Side-chain swaps in a minibinder against Pcc1

The starting design is an 89-residue minibinder that lays two helices against the strands and helices of its target, the transcription factor Pcc1.

Target sequence: MAADFPHSLSLAVPLPSPRLARVLARSLAVDKELSPFVRRSFSVSPQDADVLVIDYQAATARMLRVAVNGCMESLNLALHVCQELDTDSLEDIES

Starting design: SDELMKAEMKLVIVKQFKEQLENAIREWKEEIERELEEVEDDEEAREEVEEDKEEMEEDIENMREFADELEENIEREIEEAEEEEEEEQ

A model of the two together, with the target as the first chain:
């Protein structure tokens, strides 16, 4: 069965630790998608626990273009977290 | 050093984004051209597609500038981290 969302942008983001990957996946997931034509997901790669997968899918090319602005915000957040936090600080957030 | 490792990992992320972005841009341009062909004889519909094309071109410029600026800043961070390691010797 063909997917209804054939347009995609996907990033495989290597991180210093599997804990950081899990924390970023949760942090990025709090944003809501309001469009029924865009899906996004943030998950830890099943094949490498240090890798965060950011995936945007869209029903049309135009909707993917709209979604990429959201991806830029997610990218900016991920870069800030990598810069500002280390593993010990991220444990405090999880607690 | 931790700062060099962080900067190098950020660079991997940004370069990956730039590659995915260029693939998407190619697809967006191809679709706009198909839309222009579909509405060739309908002046009102053609104007709407031309407006979307202008929006697309502006989006593309902003996205590339965002990605290029991030990459330049990170490369500068790498140079600064490497200089700090040399000075400690």
């Amino acid at each position: 069965m063909a997917a209804d969302f054939p347009h995609s942008l996907s990033l495989a983001v290597p991180l210093p630790s599997p804990r950081l990957a899990r924390v970023l996946a949760r942090s990025l997931a709090v944003d809501k998608e309001l469009s029924p034509f865009v899906r996004r997901s943030f998950s830890v790669s099943p094949q490498d626990a240090d890798v965060l997968v950011i995936d945007y899918q869209a029903a049309t090319a135009r909707m993917l273009r709209v979604a990429v602005n959201g991806c830029m915000e997610s990218l900016n957040l991920a870069l800030h977290v990598c810069q500002e936090l280390d593993t010990d600080s991220l444990e405090d957030i999880e607690s | 050093s931790d700062e060099l490792m962080k900067a190098e990992m950020k660079l991997v992320i940004v370069k990956q984004f730039k590659e995915q972005l260029e693939n998407a841009i190619r697809e967006w341009k191809e679709e706009i051209e198909r839309e222009l062909e579909e509405v060739e004889d309908d002046e009102e519909a053609r104007e709407e597609v031309e407006e979307d094309k202008e929006e697309m071109e502006e989006d593309i410029e902003n996205m590339r500038e965002f990605a290029d600026e991030l990459e330049e800043n990170i490369e500068r961070e790498i140079e600064e981290a490497e200089e700090e390691e040399e000075e400690e010797q």

Every structure and effect on binding here is a computed best guess, and nothing has been measured.

On the binder's first helix, I13 and F17 rest on a hydrophobic patch around target L75, while Q16 and Q20 hydrogen-bond to the backbone of a target strand. On the second, D52, E55 and D59 form salt bridges with a pair of target arginines, R62 and R65. Each round makes one swap in the running best binder, and the swap is carried forward only if predicted affinity increases.

Q: What does E69N, on the second helix, do to the starting design?

A: Predicted affinity increases, and the swap is kept. Neither side chain touches the target steadily. Binder V14 gains a contact with target L79, but the contacts do not show why removing this charge helps.

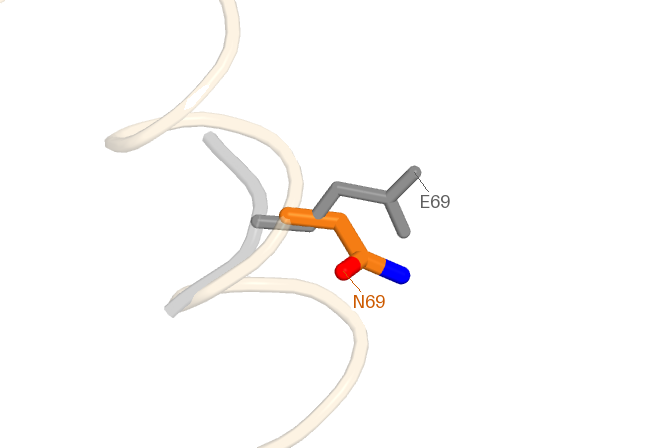
E69N, with the old side chain gray and the new one orange; target residues, blue in close-ups, are too distant to appear here. Here and below, any dashes link polar atoms that lie close in one sampled model; some don't hold up in repeat predictions, and the text doesn't count them.

Q: What about D2P, at the start of the first helix?

A: Predicted affinity decreases. Neither residue has a lasting target contact, and although binder E31 loses its contact with target A61, the cause is unclear.

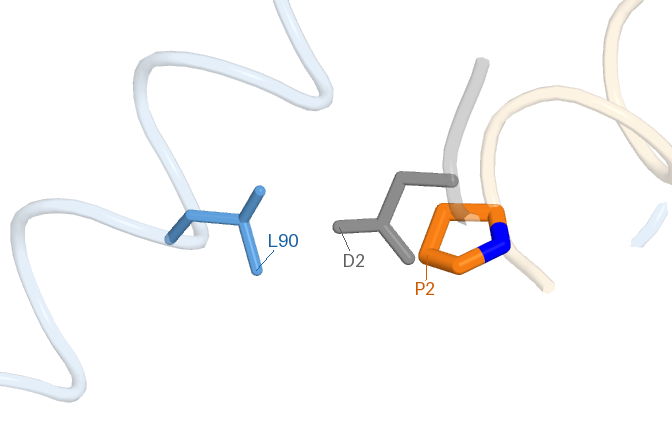
D2P, shown with target L90.

Q: How does Q20L fare, trading an amide for a hydrocarbon?

A: It decreases predicted affinity. Glutamine lies against target L9 and S10, whereas leucine meets L9 and L11, and binder V14 parts from target L79. A strand edge exposes polar backbone groups, which may suit an amide better.

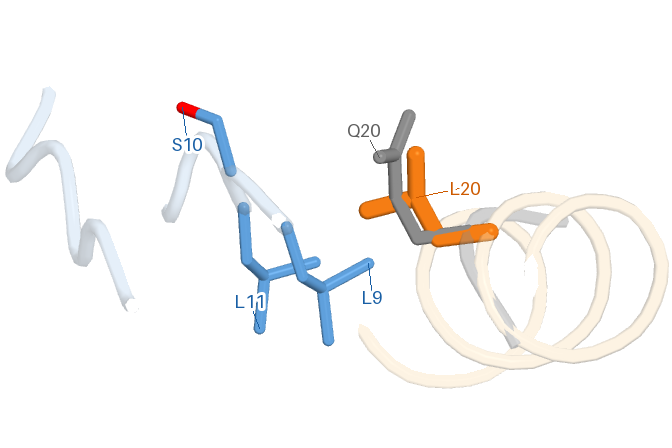
Q20L beside target L9, S10 and L11.

Q: And the reverse trade on the second helix, L70Q?

A: Predicted affinity holds about steady, so leucine stays. Glutamine keeps leucine's contact with target L79 but gives up L75. Binder F66 picks up that contact, perhaps compensating.

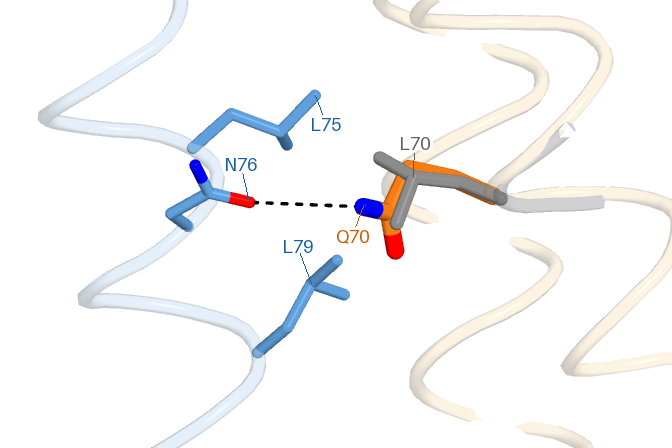
L70Q with target L75, N76 and L79.

Q: What follows from M56V, which shortens a side chain on the second helix?

A: A large decrease in predicted affinity. Methionine lies against target R65, and with valine the binder cannot be placed reliably. A short, branched side chain may fail to reach the arginine, and it also suits a helix less well.

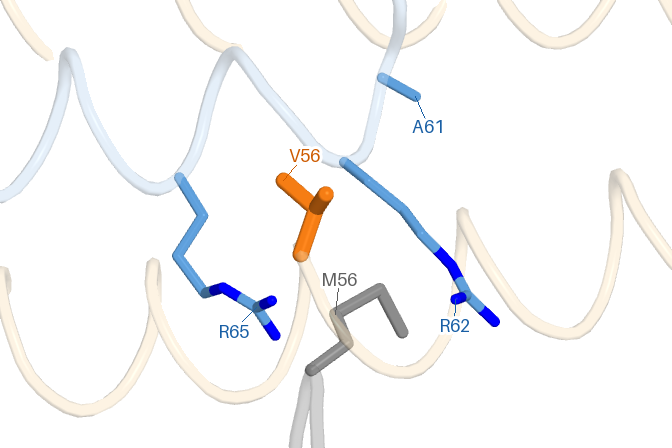
M56V with target A61, R62 and R65.

Q: What happens when K10L removes a charge from the first helix?

A: Predicted affinity decreases. Lysine touches target L79 and C82 and hydrogen-bonds to Q83; leucine touches L79 and Q83 but cannot make that bond. The binder shifts and, despite some new contacts, its Q16 loses the hydrogen bond to the backbone of target A12. The lysine's polar tip may help set the alignment.

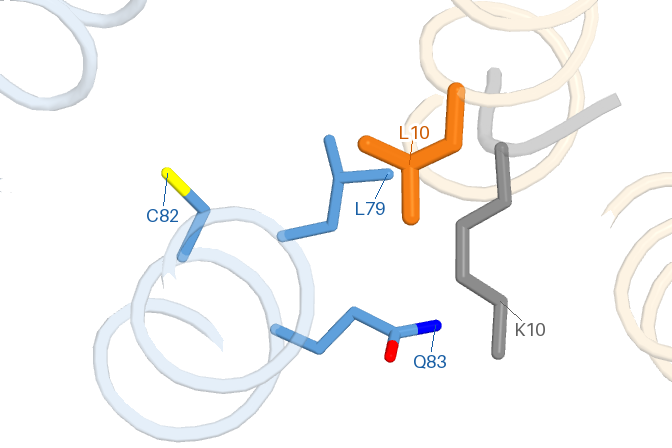
K10L near target L79, C82 and Q83.

Q: What is the effect of removing a methyl group with A24G?

A: Predicted affinity decreases sharply. Alanine has no steady target contact, yet the glycine variant finds no dependable position on the target. Glycine's flexibility probably weakens the first helix.

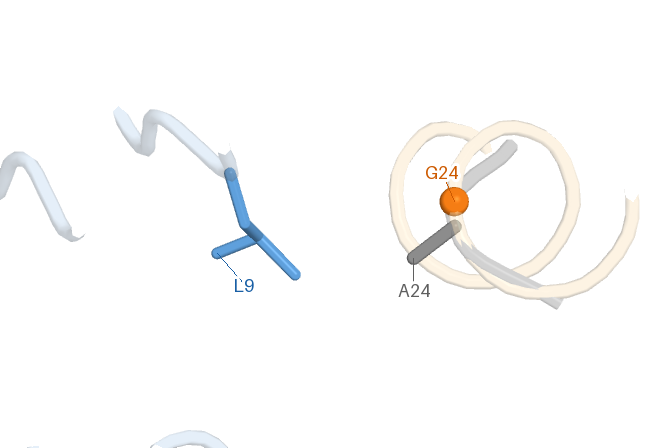
A24G laid onto the earlier design's pose, with target L9.

Q: How does adding a methyl group with V14I turn out?

A: The swap greatly decreases predicted affinity. Valine rests on target L79, whereas isoleucine only grazes target L75, and binder L70 loses its own contact with L75. The new shape may fit poorly, though these modest changes hardly explain so large an effect.

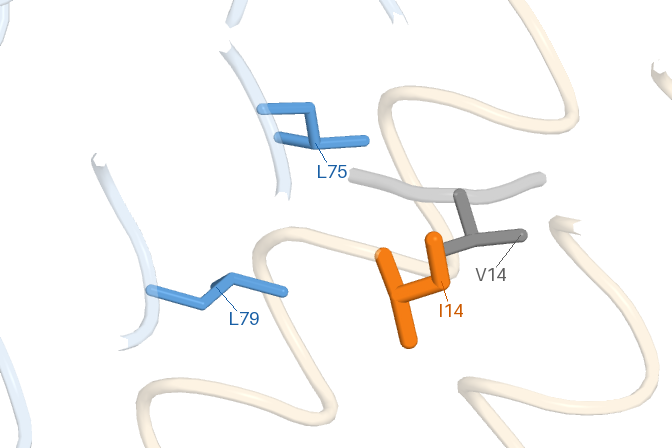
V14I with target L75 and L79.

Q: What does E27M bring to the first helix?

A: A decrease in predicted affinity. Glutamate just brushes target H7, while methionine settles on target L9 and the binder shifts. Its N-terminal end gains contacts with target T87 and E91, but binder I13, Q16 and Q20 each lose an interaction with the target strand, apparently a poor exchange.

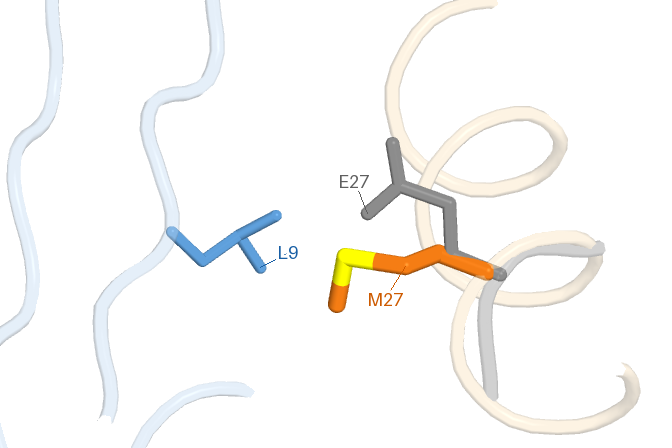
E27M with target L9, the old binder laid onto the new pose.

Q: What if position 56 takes a polar, unbranched side chain, M56Q?

A: Predicted affinity decreases steeply. Where methionine leans on target R65, glutamine leaves the binder's placement uncertain. Taken with valine, this suggests that the position needs both length and hydrophobic character.

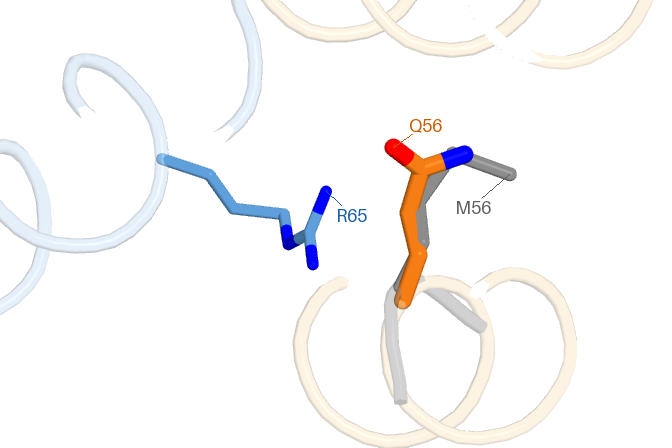
M56Q laid onto the earlier design's pose, with target R65.

Q: How does the second helix respond to an aromatic ring, D52W?

A: There is a large decrease in predicted affinity. Aspartate forms salt bridges with target R62 and R65, and with tryptophan no trustworthy arrangement emerges. Lost charge, added bulk or both could be responsible.

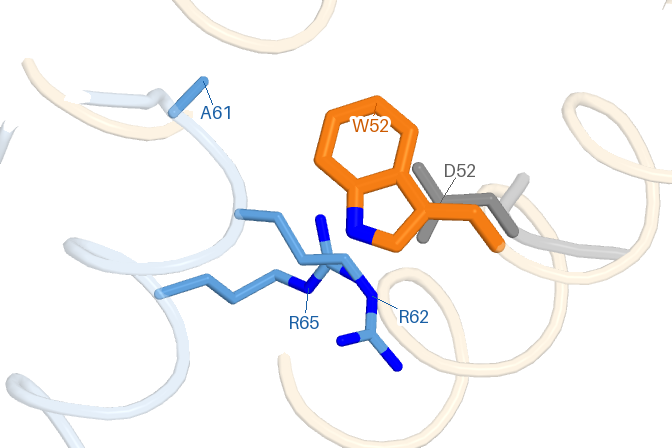
D52W laid onto the earlier design's pose, with target A61, R62 and R65.

Q: What comes of reversing a charge with D59K?

A: Predicted affinity decreases by a wide margin. Aspartate pairs with target R65. With lysine the binder sits differently, and the new side chain pairs with target E73 and touches M72 and N76. Repulsion from the arginines plausibly disfavors the original placement.

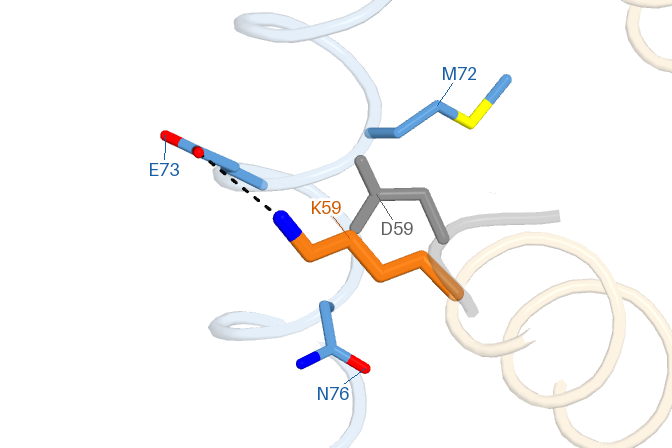
D59K with target M72, E73 and N76, the old binder laid onto the new pose.

Q: Where does V14W, a much larger side chain on the first helix, lead?

A: Predicted affinity increases, and V14W joins E69N in the running best. Valine reaches only target L79, while tryptophan spans M72, L75 and L79. The binder shifts, bringing its M9 to target L20 and its I13 to target L15 and L24, at the cost of some strand contacts, including the hydrogen bond to target A12. Given the isoleucine result, the gain probably comes from the broad, flat ring rather than from hydrophobicity alone.

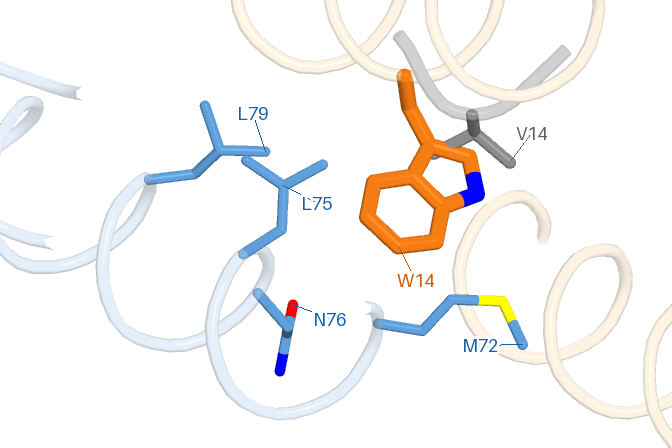
V14W with target M72, L75, N76 and L79.

Q: What does Q20M do in this new running best?

A: It decreases predicted affinity greatly. Both side chains touch target L11, A12 and V13, but binder I13, F17 and W28 lose target L24, I54 and L9, respectively. As with leucine, a nonpolar residue here may seat the helix less well.

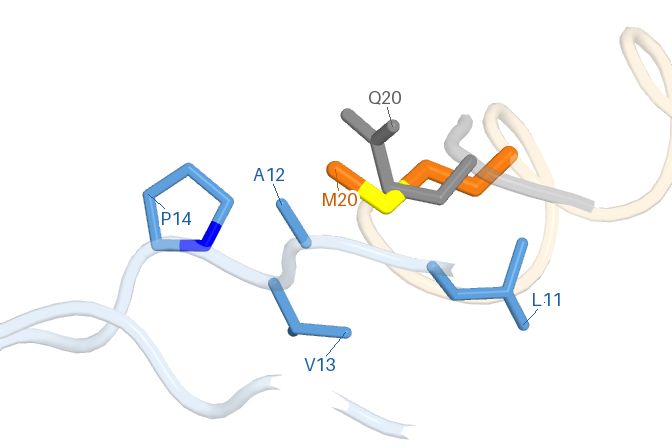
Q20M along target L11, A12, V13 and P14.

Q: How about replacing an acid on the second helix, E50L?

A: Predicted affinity is essentially unchanged, and the swap is dropped. Neither residue engages the target steadily, so this position probably faces solvent.

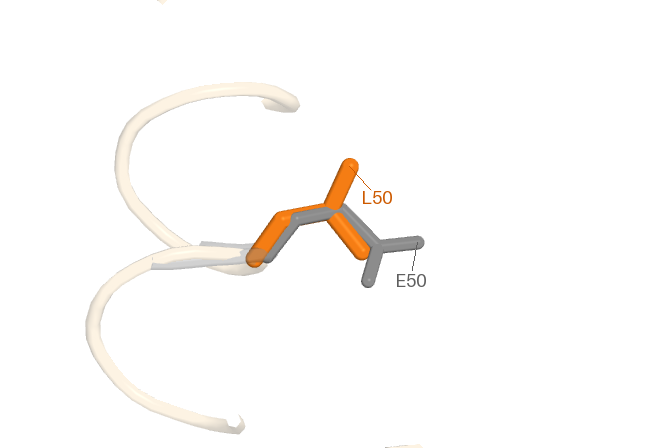
E50L, with no target residue near enough to draw.

Q: What happens when Q16E adds a charge to the first helix?

A: Predicted affinity stays about level, and glutamine remains. Both side chains lie against target P14, a contact that seems to depend more on their shared shape than on charge.

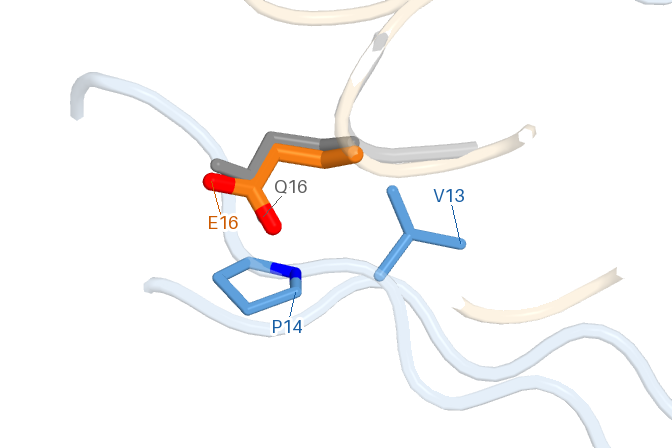
Q16E beside target V13 and P14.

Q: And a negative charge farther along that helix, A24D?

A: Predicted affinity decreases sharply. In the running best, alanine sits at the edge of contact with target L9 and L11. Aspartate presses on L9, and binder I13 loses target L24. A charge is likely unwelcome beside these leucines, and aspartate, like glycine, supports a helix less well than alanine.

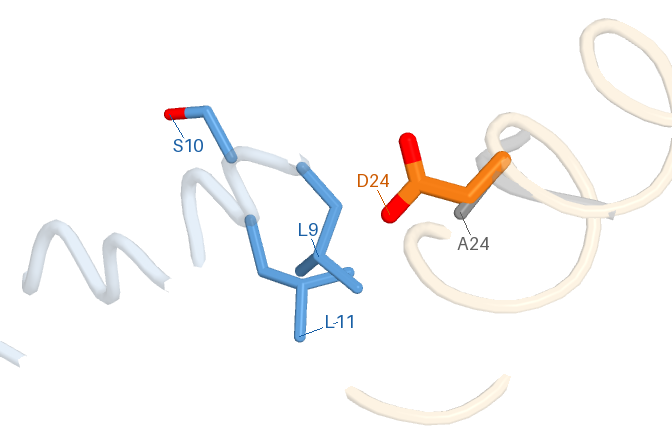
A24D with target L9, S10 and L11.

Q: What does trimming a side chain on the second helix with E48A do?

A: It leaves predicted affinity about where it was, and is not kept. Neither glutamate nor alanine has a persistent partner on the target, which probably explains the indifference.

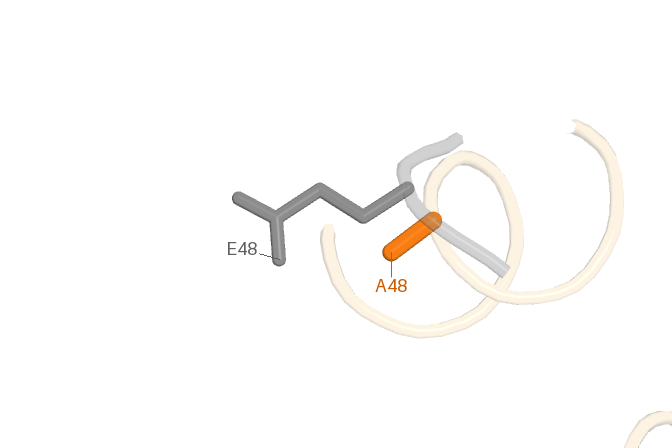
E48A, with no target residue within drawing range.

Q: What results from adding a hydroxyl group with F17Y?

A: A steep decrease in predicted affinity. Phenylalanine nestles among target L11, V13, I54, C71, M72 and L75, and tyrosine retains only L11, M72 and L75. Despite new contacts elsewhere, binder I13 loses target L24 and binder E55 loses its salt bridge to target R65. The pocket seems to lack room or a polar partner for the hydroxyl.

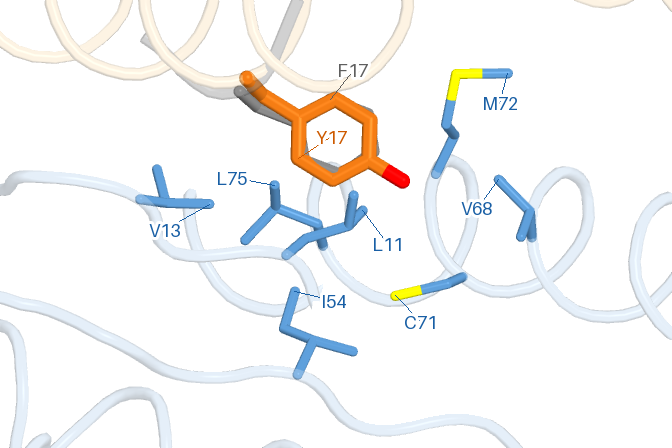
F17Y among target L11, V13, I54, V68, C71, M72 and L75.

The best design from these rounds carries E69N and V14W. Its predicted affinity is far higher than the starting design's, and its interface is modelled with confidence.

Final design: SDELMKAEMKLVIWKQFKEQLENAIREWKEEIERELEEVEDDEEAREEVEEDKEEMEEDIENMREFADNLEENIEREIEEAEEEEEEEQ

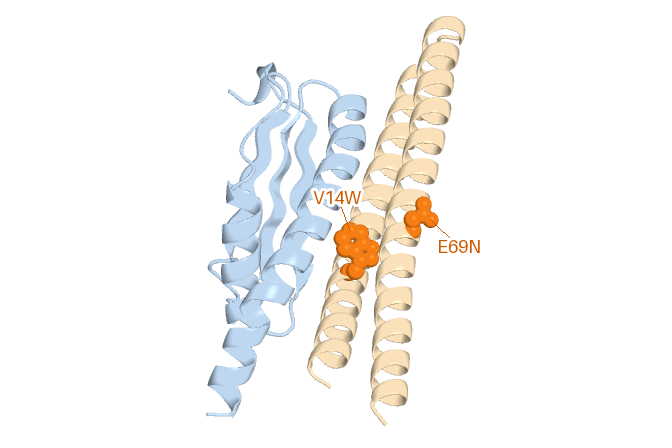
The final complex, with the target pale blue, the binder pale orange and the side chains from E69N and V14W as orange spheres.

The predictions favor a binder whose first helix covers Pcc1's hydrophobic surface with well-fitted side chains. That means phenylalanine at binder position 17 in the pocket between strands and helix, tryptophan at 14 across target M72, L75 and L79, and the untested I13 reaching target L15, L20 and L24. Close relatives are not safe substitutes, as F17Y and V14I show. Around this core, the predictions prefer binder K10, Q20 and E27 to the hydrophobic replacements tried, and a small, helix-friendly alanine at 24 to glycine or aspartate.

On the second helix, they favor acidic side chains facing target R62 and R65, with a long, nonpolar methionine at binder position 56 against R65. Binder E55 and D59 make the salt bridges in the final model. A positive charge at 59, tryptophan in place of D52, and a short or polar residue at 56 are best avoided. Binder positions 16, 48, 50 and 70 tolerate the swaps tried. Away from the interface, the predictions favor asparagine at 69 and disfavor proline at 2, for reasons the contacts leave open.